Changes to a helical minibinder for a phage tail tube protein

The starting design was a 65-residue minibinder, two helices joined by a short loop, modeled against a phage tail tube protein.

Target sequence: MAESKNNIITHGLSGKVGDLIVFSQRNGKTIVSKAPRDKTGEDSQKQKDHKRKFQKATLYAKSVINDPVQKELYSAAADTSRGMSTYNVAVADLLNAPDIETLDLSAYTGNIGDVIKIIVLDDFAVKEVTVKIENADGTLVEEGSAIDSGFEWIYTATASNTDLSGDKITIKATDNPANLTEMNQTL

Starting binder sequence: SELERALREWDRALREYNRVQREFEARGVDKDSDEYILTMYRLALRFARARKRYKRAKMREELAQ

In silico complex, binder last:
């Protein structure tokens, strides 16, 4: 006995996936699914990368569910009124690296106590923001963590820097699953 | 407004993800198959990006006050 094959959801979604249809048997029912694409093309490598990313996200989300501390953190971000489960928040968080929206260097003049302001956005939460300042020749001036002040992350300079010309400022932002986003700016 | 557009896209993306996931599970689609994985990846990316778009729009409205 055939199940309804016309209700396969991938037809509504297939504009991006392709039109191959596979029939299989499971528990006496015909299951309709998309067949794998040919793995010999350039798109096959992109598909392999996408599969690995999704599998990593699902494994991460499972680990969140099994860890009471992580589960509580992600459950606070869940929205069951919109159908967003703890699992879905964790999947989304793994798939979304942080975005460094702005880097405000206007108050940094090389003096101890000068502030650097950074706005970082993430799907769930930004865990850490670090600032590294290097001289033009690559030698280190300072490196440390910014402090979350609500809307902005604030880094307060701890070292004198007498020659700003050609210096490199590197910002690194991480989220809970350890996705990393980096931004560089030369003075 | 961009906040309203972002919220609508977030709602749409999440409903589509949940609907497709339920359909695949009800039909017993192999979770290790390329069709399941690649379809669910694309839908997960869509709702993850929609959620971030919404959070960005909300942040920008608060900064404009």
């Amino acid at each position: 006995m055939a199940e309804s094959k016309n209700n396969i959801i991938t037809h509504g979604l297939s504009g991006k996936v392709g039109d191959l249809i596979v029939f299989s048997q499971r528990n006496g029912k015909t299951i309709v699914s998309k067949a794998p694409r040919d793995k010999t093309g350039e798109d096959s490598q992109k598909q392999k990368d996408h599969k690995r990313k999704f599998q990593k996200a699902t494994l991460y989300a499972k680990s969140v569910i099994n860890d009471p501390v992580q589960k509580e953190l992600y459950s606070a971000a869940a929205d069951t009124s919109r159908g967003m489960s703890t699992y879905n928040v964790a999947v989304a968080d793994l798939l979304n690296a942080p975005d460094i929206e702005t880097l405000d260097l206007s108050a940094y003049t090389g003096n101890i106590g000068d502030v650097i302001k950074i706005i970082v956005l993430d799907d769930f939460a930004v865990k850490e923001v670090t600032v590294k300042i290097e001289n033009a020749d690559g030698t280190l001036v300072e490196e440390g963590s910014a402090i979350d002040s609500g809307f902005e992350w604030i880094y307060t300079a701890t070292a004198s820097n007498t020659d700003l010309s050609g210096d490199k400022i590197t910002i690194k932002a991480t989220d809970n699953p350890a996705n990393l986003t980096e931004m560089n700016q030369t003075l | 407004s961009e906040l309203e557009r972002a919220l609508r896209e977030w709602d749409r993306a999440l409903r589509e993800y949940n609907r497709v996931q339920r359909e695949f599970e009800a039909r017993g689609v192999d979770k290790d198959s390329d069709e399941y994985i690649l379809t669910m990846y694309r839908l997960a990316l869509r709702f993850a990006r929609a959620r971030k778009r919404y959070k960005r729009a909300k942040m920008r409205e608060e900064l404009a006050q």

The binder's first helix met target Arg82, Gly83, Met84 and Asn88. Its second helix made most of the interface, running from target Lys51 and Phe54, past Ala92 and Leu95, to an acidic patch formed by Asp99, Glu101 and Asp123. All complexes described here were computer models, and the binding outcomes were predicted from them rather than measured. Each mutant was made from the best design so far, called the baseline, and compared with it.

1. The mutant A44E/F47D/A48R put charges in the middle of the second helix. Binder Ala44 had grazed target Phe54, Val91 and Leu95, Phe47 had rested on target Met84 and Ala92, and Ala48 had met target Ala92 and Asn96. Predicted binding was about the same, and the baseline stayed. The binder shifted, with Glu44 and Arg48 both hydrogen bonding to target Asn96, while Asp47 hardly reached target Met84. New polar contacts may have offset the lost nonpolar packing.

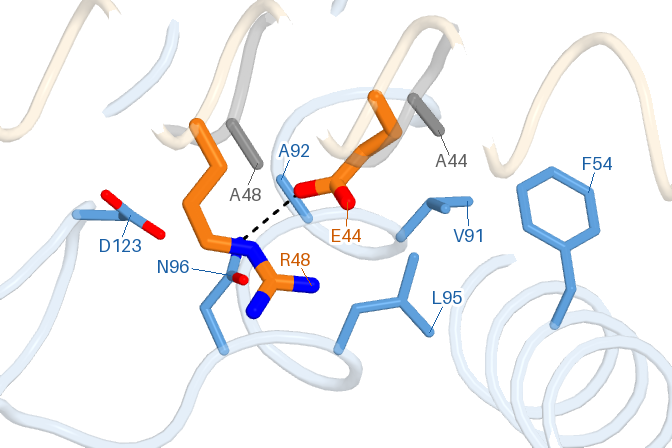
A48R and A44E near target Phe54, Leu95 and Asn96, with old side chains gray, new ones orange and target residues blue. Throughout, dashed lines are the polar contacts of just the one model drawn; the text follows the consensus of the predictions, so the two can differ.

2. R19L replaced a first-helix arginine that had no consistent contact with the target. It brought neither a predicted gain nor a loss and was set aside. Leu19 touched target Thr10 in a shifted complex, a contact that apparently added little.

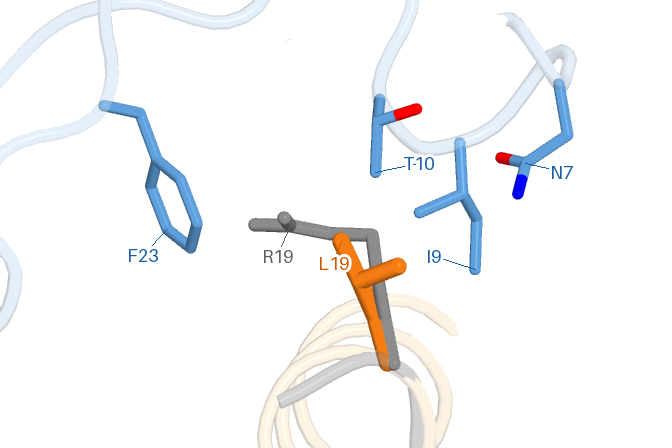
R19L near target Ile9, Thr10 and Phe23, with the old binder laid onto the new pose.

3. E35R reversed a charge near the start of the second helix, where binder Glu35 had no stable target partner. The baseline remained, as predicted binding was essentially unchanged. Arg35 found no partner either, which suggested that charge mattered little here.

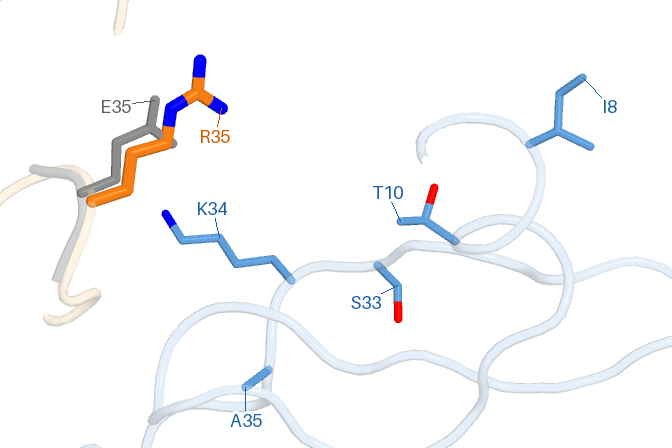
E35R near target Ser33, Lys34 and Ala35.

4. I37L exchanged isoleucine for its isomer in the second helix, where it had lain against target Lys51, Phe54 and Gln55. The change was predicted to improve binding, and this mutant became the baseline. Leu37 kept target Lys51 and Gln55 but no longer steadily touched Phe54, while farther along, binder Met59 reached target Glu101. The contacts did not readily explain the gain. Leucine branches farther from the backbone and favors helices more than isoleucine does, which may have helped.

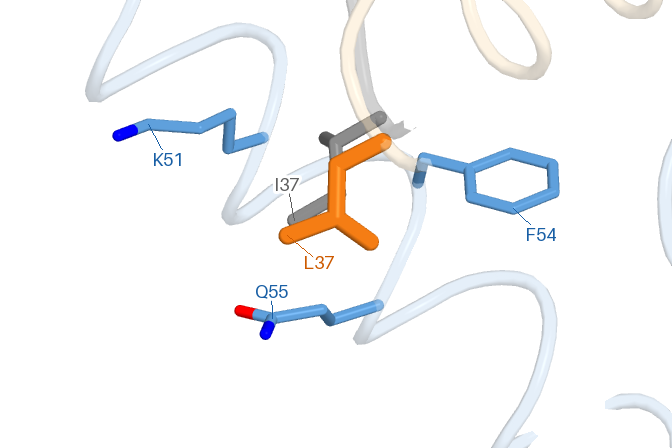
I37L beside target Lys51, Phe54 and Gln55.

5. F47H altered the binder ring that lay against target Met84, Asn88 and Ala92 in this baseline. Predicted binding held level, and the change was not kept. The smaller, more polar His47 retained only target Met84, so the wider reach of phenylalanine appeared dispensable.

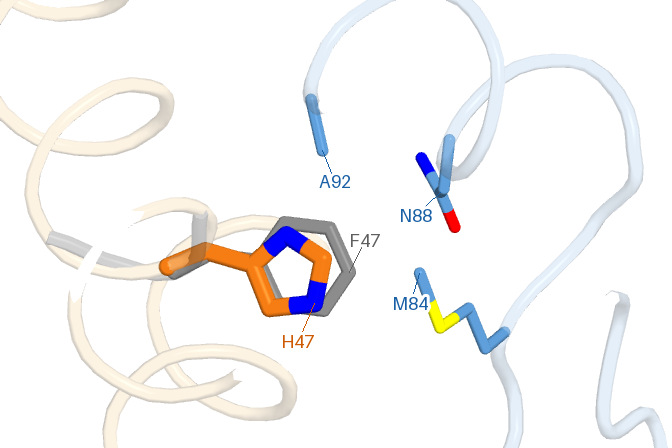
F47H beside target Met84, Asn88 and Ala92.

6. Y17F/E23D/L37V trimmed three side chains. Binder Tyr17 had brushed target Phe54 and Asn88, Glu23 had made no lasting contact, and Leu37 had met target Lys51 and Gln55. The result was a predicted loss, leaving the baseline in place. Phe17 rested on target Asn88, Asp23 stayed free, and Val37 touched target Lys51 and Phe54. Valine and aspartate both suit helices less well than the residues they replaced, a possible cause, although no single change could be blamed.

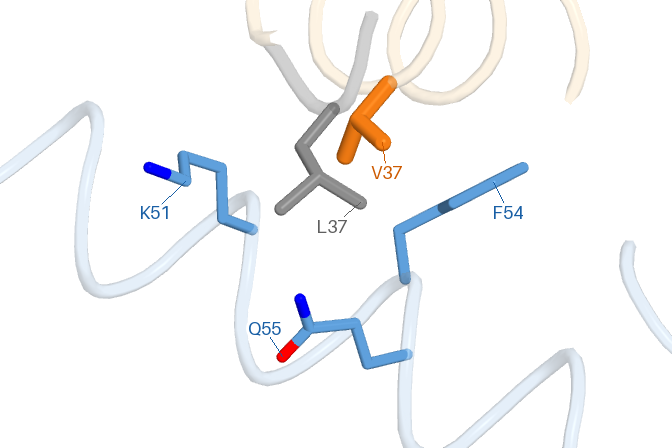
L37V beside target Lys51, Phe54 and Gln55.

7. L37W/A44F/K52Y placed aromatic rings along the second helix. Binder Leu37 had contacted target Lys51 and Gln55, and Ala44 target Phe54. Binder Lys52 had formed a salt bridge with target Asp99 and a hydrogen bond to the backbone of target Ala97. The mutant was predicted to impair binding severely and was dropped. It gave no reliable bound arrangement, so its contacts could not be read. Crowding by the rings and removal of the lysine's charge were both plausible causes.

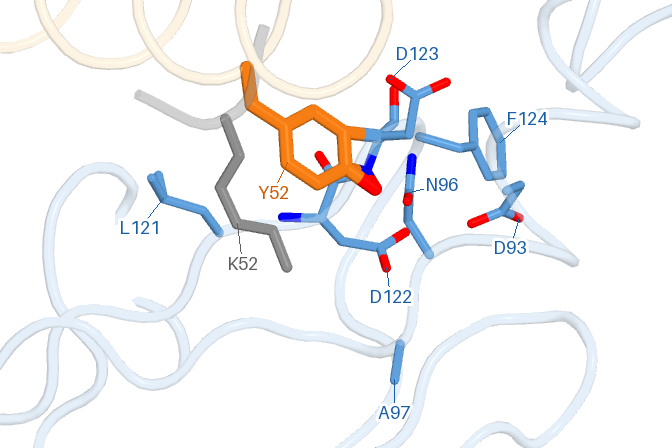
K52Y near target Asn96, Ala97, Leu121 and Asp122.

8. D34S/L37F/R56S changed both ends of the same helix. Binder Asp34 had paired with target Lys51, Leu37 had lain against target Lys51 and Gln55, and Arg56 had formed salt bridges with target Asp99 and Glu101. A large predicted loss ruled the mutant out. Ser34 hydrogen bonded to target Asp43 and Lys51, and Phe37 touched target Lys51, Phe54 and Gln55, but Ser56 only skimmed target Leu121. The missing salt bridges offered a likely explanation, though the ring at position 37 could also have contributed.

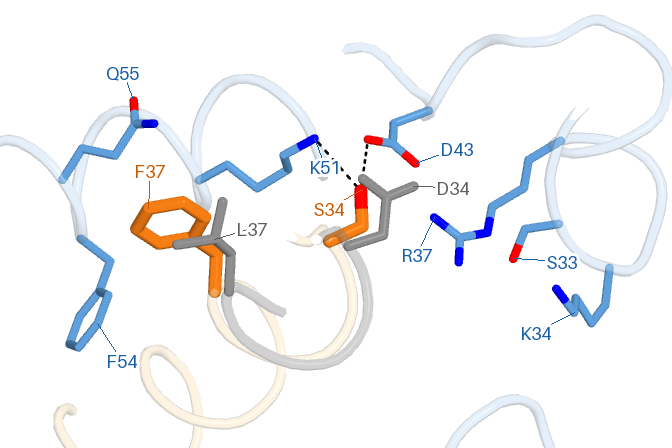
L37F and D34S near target Asp43, Lys51, Phe54 and Gln55.

9. In L7E/E35F/L38H, the residues replaced were binder Leu7, which had glanced off target Arg82, the unpartnered Glu35, and Leu38, which had sat against target Gln47 and Lys51. The combination was predicted to impair binding and was discarded. Glu7 gained a salt bridge with target Arg82 and Phe35 met target Ile21, while His38 contacted target Leu20 in place of the leucine's partners. Losing that leucine's packing may have outweighed the additions.

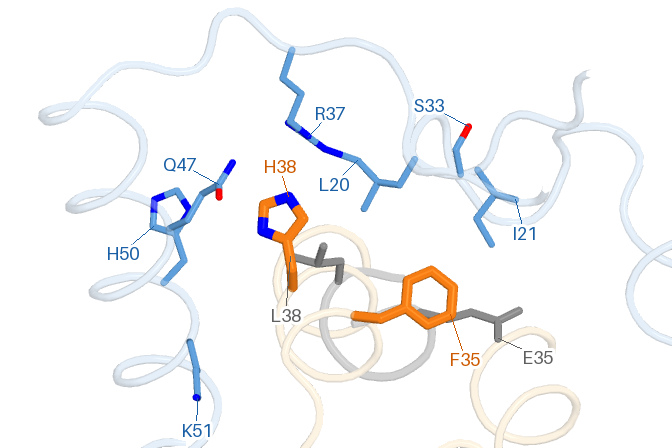
L38H and E35F near target Leu20, Ile21, Gln47 and Lys51.

10. E35Q/L38Y/L63V again replaced the free Glu35 and the Leu38 that met target Gln47 and Lys51. It also shortened binder Leu63, which had touched target Ile119 and Phe151. Predicted binding fell sharply, and the baseline was retained. In the repositioned binder, Gln35 just reached target Ile21, Tyr38 kept only target Gln47, and Val63 only target Phe151. Poorer packing at both ends of the helix was a possible reason. Both mutants with a ring at position 38 lost its contact with target Lys51, but neither isolated that change.

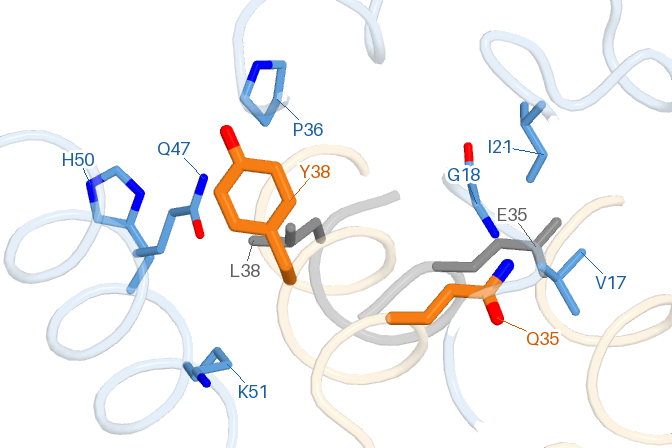
L38Y and E35Q near target Ile21, Gln47, His50 and Lys51.

11. L45I changed a mid-helix binder leucine that made only slight contact with target Leu95. There was no appreciable predicted gain or loss, so leucine stayed. Ile45 settled more firmly against target Leu95, but this contact seemed to count for little.

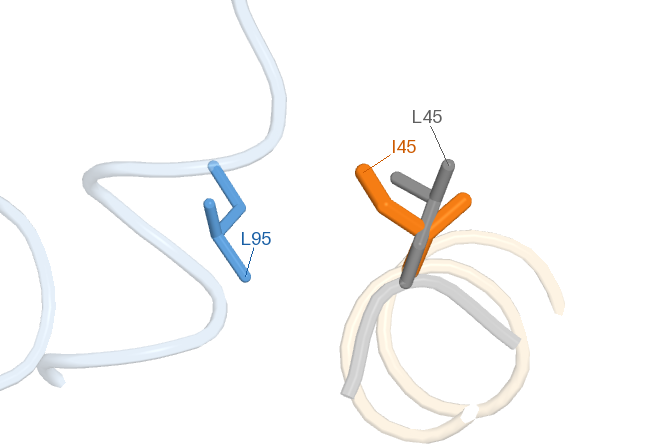
L45I beside target Leu95.

12. Y17P replaced the first-helix tyrosine that brushed target Phe54 and Asn88. This gave a predicted loss and was not adopted. Pro17 made no consistent target contact, and binder Ala44 lost touch with target Phe54. Proline lacks the amide hydrogen needed for helical hydrogen bonding, so a disturbed helix probably mattered more than the tyrosine's light contacts.

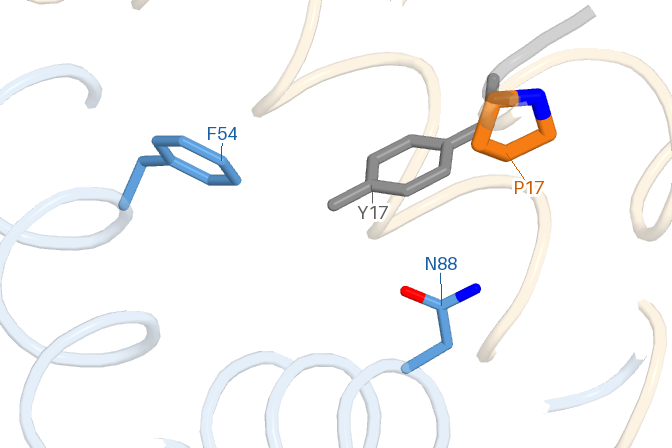
Y17P near target Phe54 and Asn88.

13. E35G/F47L/R51L changed three second-helix residues. Binder Glu35 had lacked a partner, and Phe47 had covered target Met84, Asn88 and Ala92. Binder Arg51 had touched target Met84 and held target Asp123 by a salt bridge and a hydrogen bond to its backbone. A predicted gain made this mutant the baseline. Leu47 kept target Met84, and Leu51 lay against target Asp123. Gly35 formed a backbone-to-backbone hydrogen bond with target Val32, and the first helix gained contacts, binder Phe24 with target Phe23 and Val32, and binder Glu16 with target Leu13. Having no side chain, glycine may have let the target's strands come closer, but the gain belonged to the three changes together.

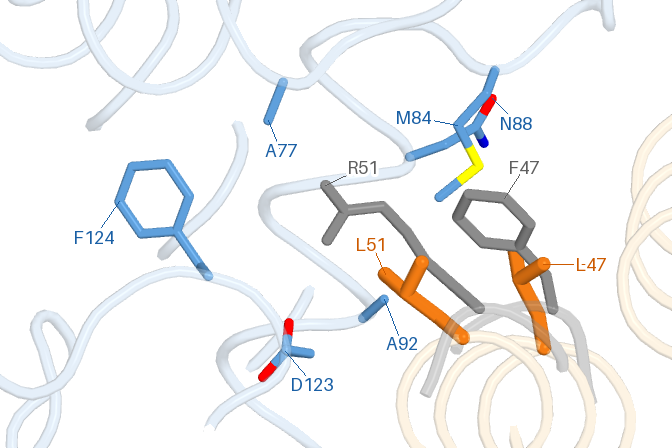
R51L and F47L near target Met84, Asn88, Ala92 and Asp123.

14. R27A/L45K/L47M followed. Binder Arg27, at the end of the first helix, had rested on target Phe23 and hydrogen bonded through its backbone to target Thr30. Binder Leu45 had grazed target Leu95, and Leu47 had met target Met84. The predicted loss was large, and none of the changes was kept. Ala27 preserved the backbone bond but not the Phe23 contact, Lys45 bonded to the backbone of target Leu95, and Met47 moved to target Asn88. Binder Trp10 and Leu14 both left target Arg82, suggesting that the first helix was seated less well.

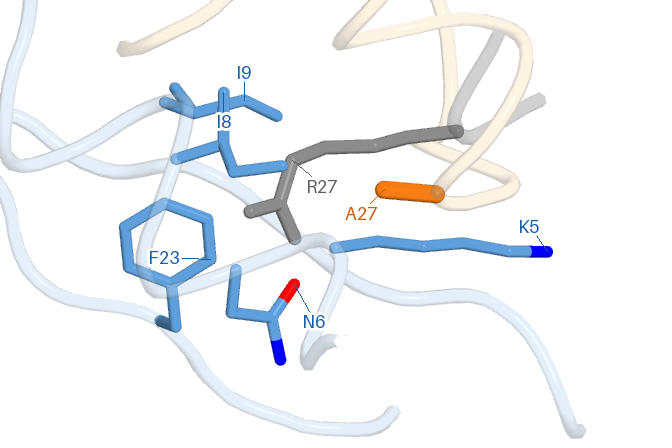
R27A near target Asn6, Ile8, Ile9 and Phe23.

15. L14M/K52Q/L63T involved both helices. Binder Leu14 had nestled against target Arg82, Gly83 and Met84, Lys52 had engaged target Asn96, Ala97 and Asp99, and Leu63 had touched target Phe151. Binding was predicted to be much weaker, so the baseline stood. Met14 met target Asn88 instead, Gln52 hydrogen bonded to target Asp122, and Thr63 had no stable partner. Binder Trp10 again left target Arg82. Neutral glutamine could not replace the salt bridge to target Asp99, a likely cost, though the other changes also gave up contacts.

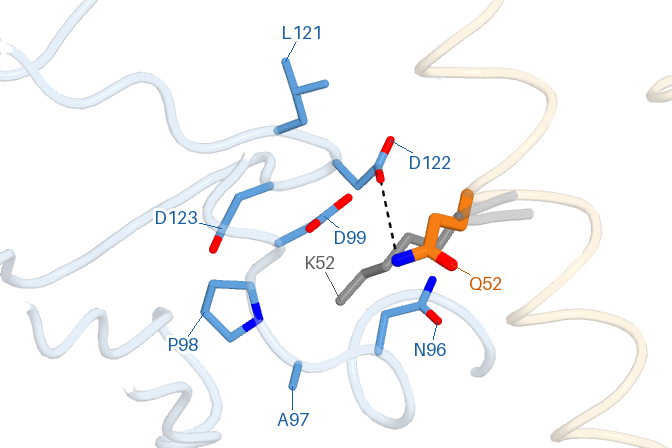
K52Q near target Asn96, Ala97, Asp99 and Asp122.

16. L45K was tested alone, replacing the binder leucine that grazed target Leu95. Predicted binding scarcely moved, and the baseline was unchanged. Lys45 again hydrogen bonded to the backbone of target Leu95. The position thus appeared tolerant, and the loss in mutant 14 probably arose from R27A, L47M or the changes in combination.

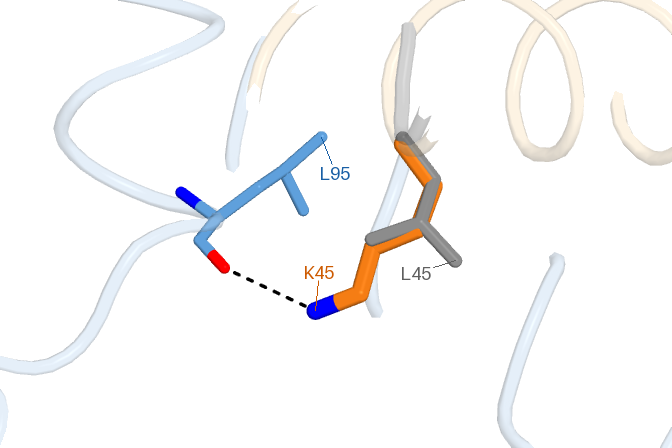
L45K beside target Leu95.

17. M59E replaced a methionine late in the second helix that had lain against target Glu101 and Leu121. This single change was predicted to impair binding greatly and was rejected. Glu59 kept only a faint contact with target Leu121, and binder Leu14 lost target Arg82 and Gly83. The likely reason was that a nonpolar contact had been exchanged for a negative charge, which target Glu101 would repel.

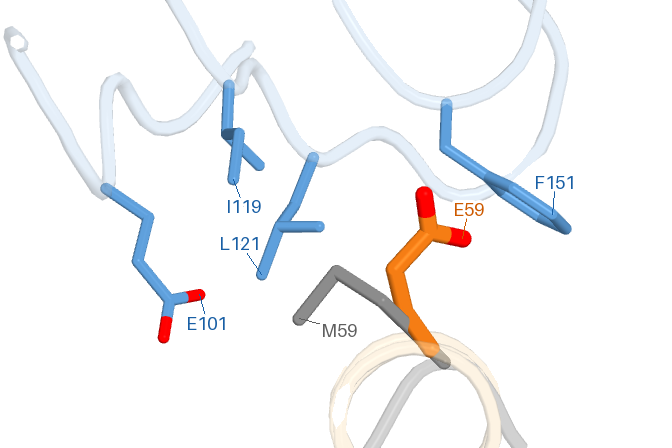
M59E near target Glu101, Ile119, Leu121 and Phe151.

18. R8A shortened a first-helix arginine with no regular target contact. The change was neutral for predicted binding and was not carried forward. Ala8 made no contact either, as expected for a position away from the interface.

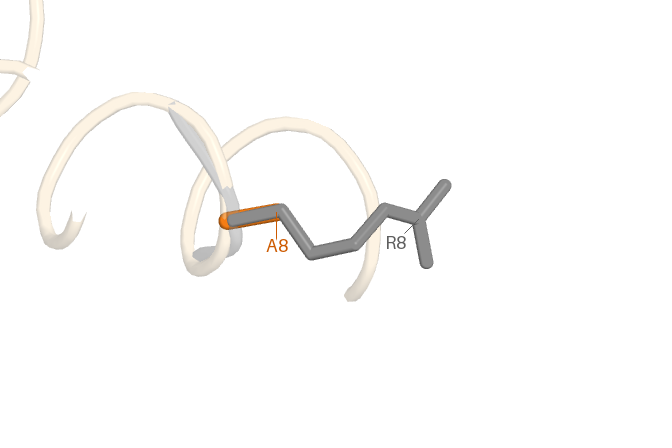
R8A, with no target residue close enough to be drawn.

The best design was mutant 13, which carried E35G/I37L/F47L/R51L relative to the start. It showed a large predicted gain over the starting design, and its interface was modeled with confidence.

Final binder sequence: SELERALREWDRALREYNRVQREFEARGVDKDSDGYLLTMYRLALRLARALKRYKRAKMREELAQ

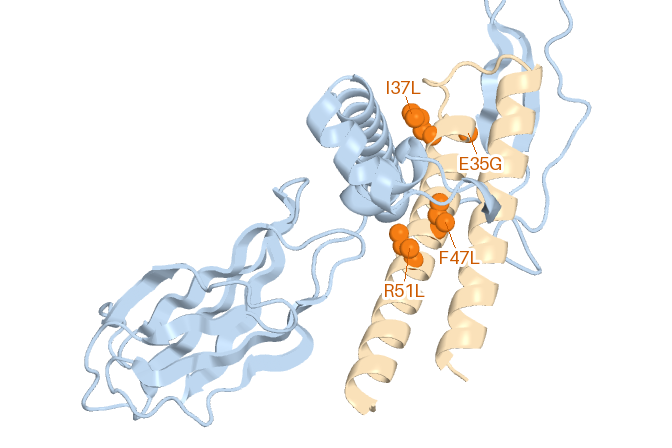
The final complex, with the target pale blue, the binder pale orange and side chains that differ from the start as orange spheres.

The predictions favored a binder that met the target's acidic patch with positive charge and nonpolar packing. Binder Lys52, Arg56 and Arg60 supplied salt bridges to target Asp99 and Glu101, and Met59 lay against target Glu101 and Leu121. The clearest thing to avoid was an acidic residue at position 59. Every mutant lacking Lys52 or Arg56 also suffered a large predicted loss, although always alongside other changes.

Around target Lys51 and Phe54, the models favored leucine at binder position 37, with Leu38 and the acidic Asp34 beside it and Tyr41 and Ala44 against target Phe54. Mutants with rings at 37, 38 or 44 fared poorly, again only in combinations. Gly35 with leucines at 47 and 51 was favored as a set, which brought the binder into contact with target Phe23 and Val32. The first helix held target Arg82 through nonpolar Trp10 and Leu14 and acidic Asp11, and proline within it was disfavored. Binder positions 8, 19 and 45 tolerated the changes tried but offered no predicted gain.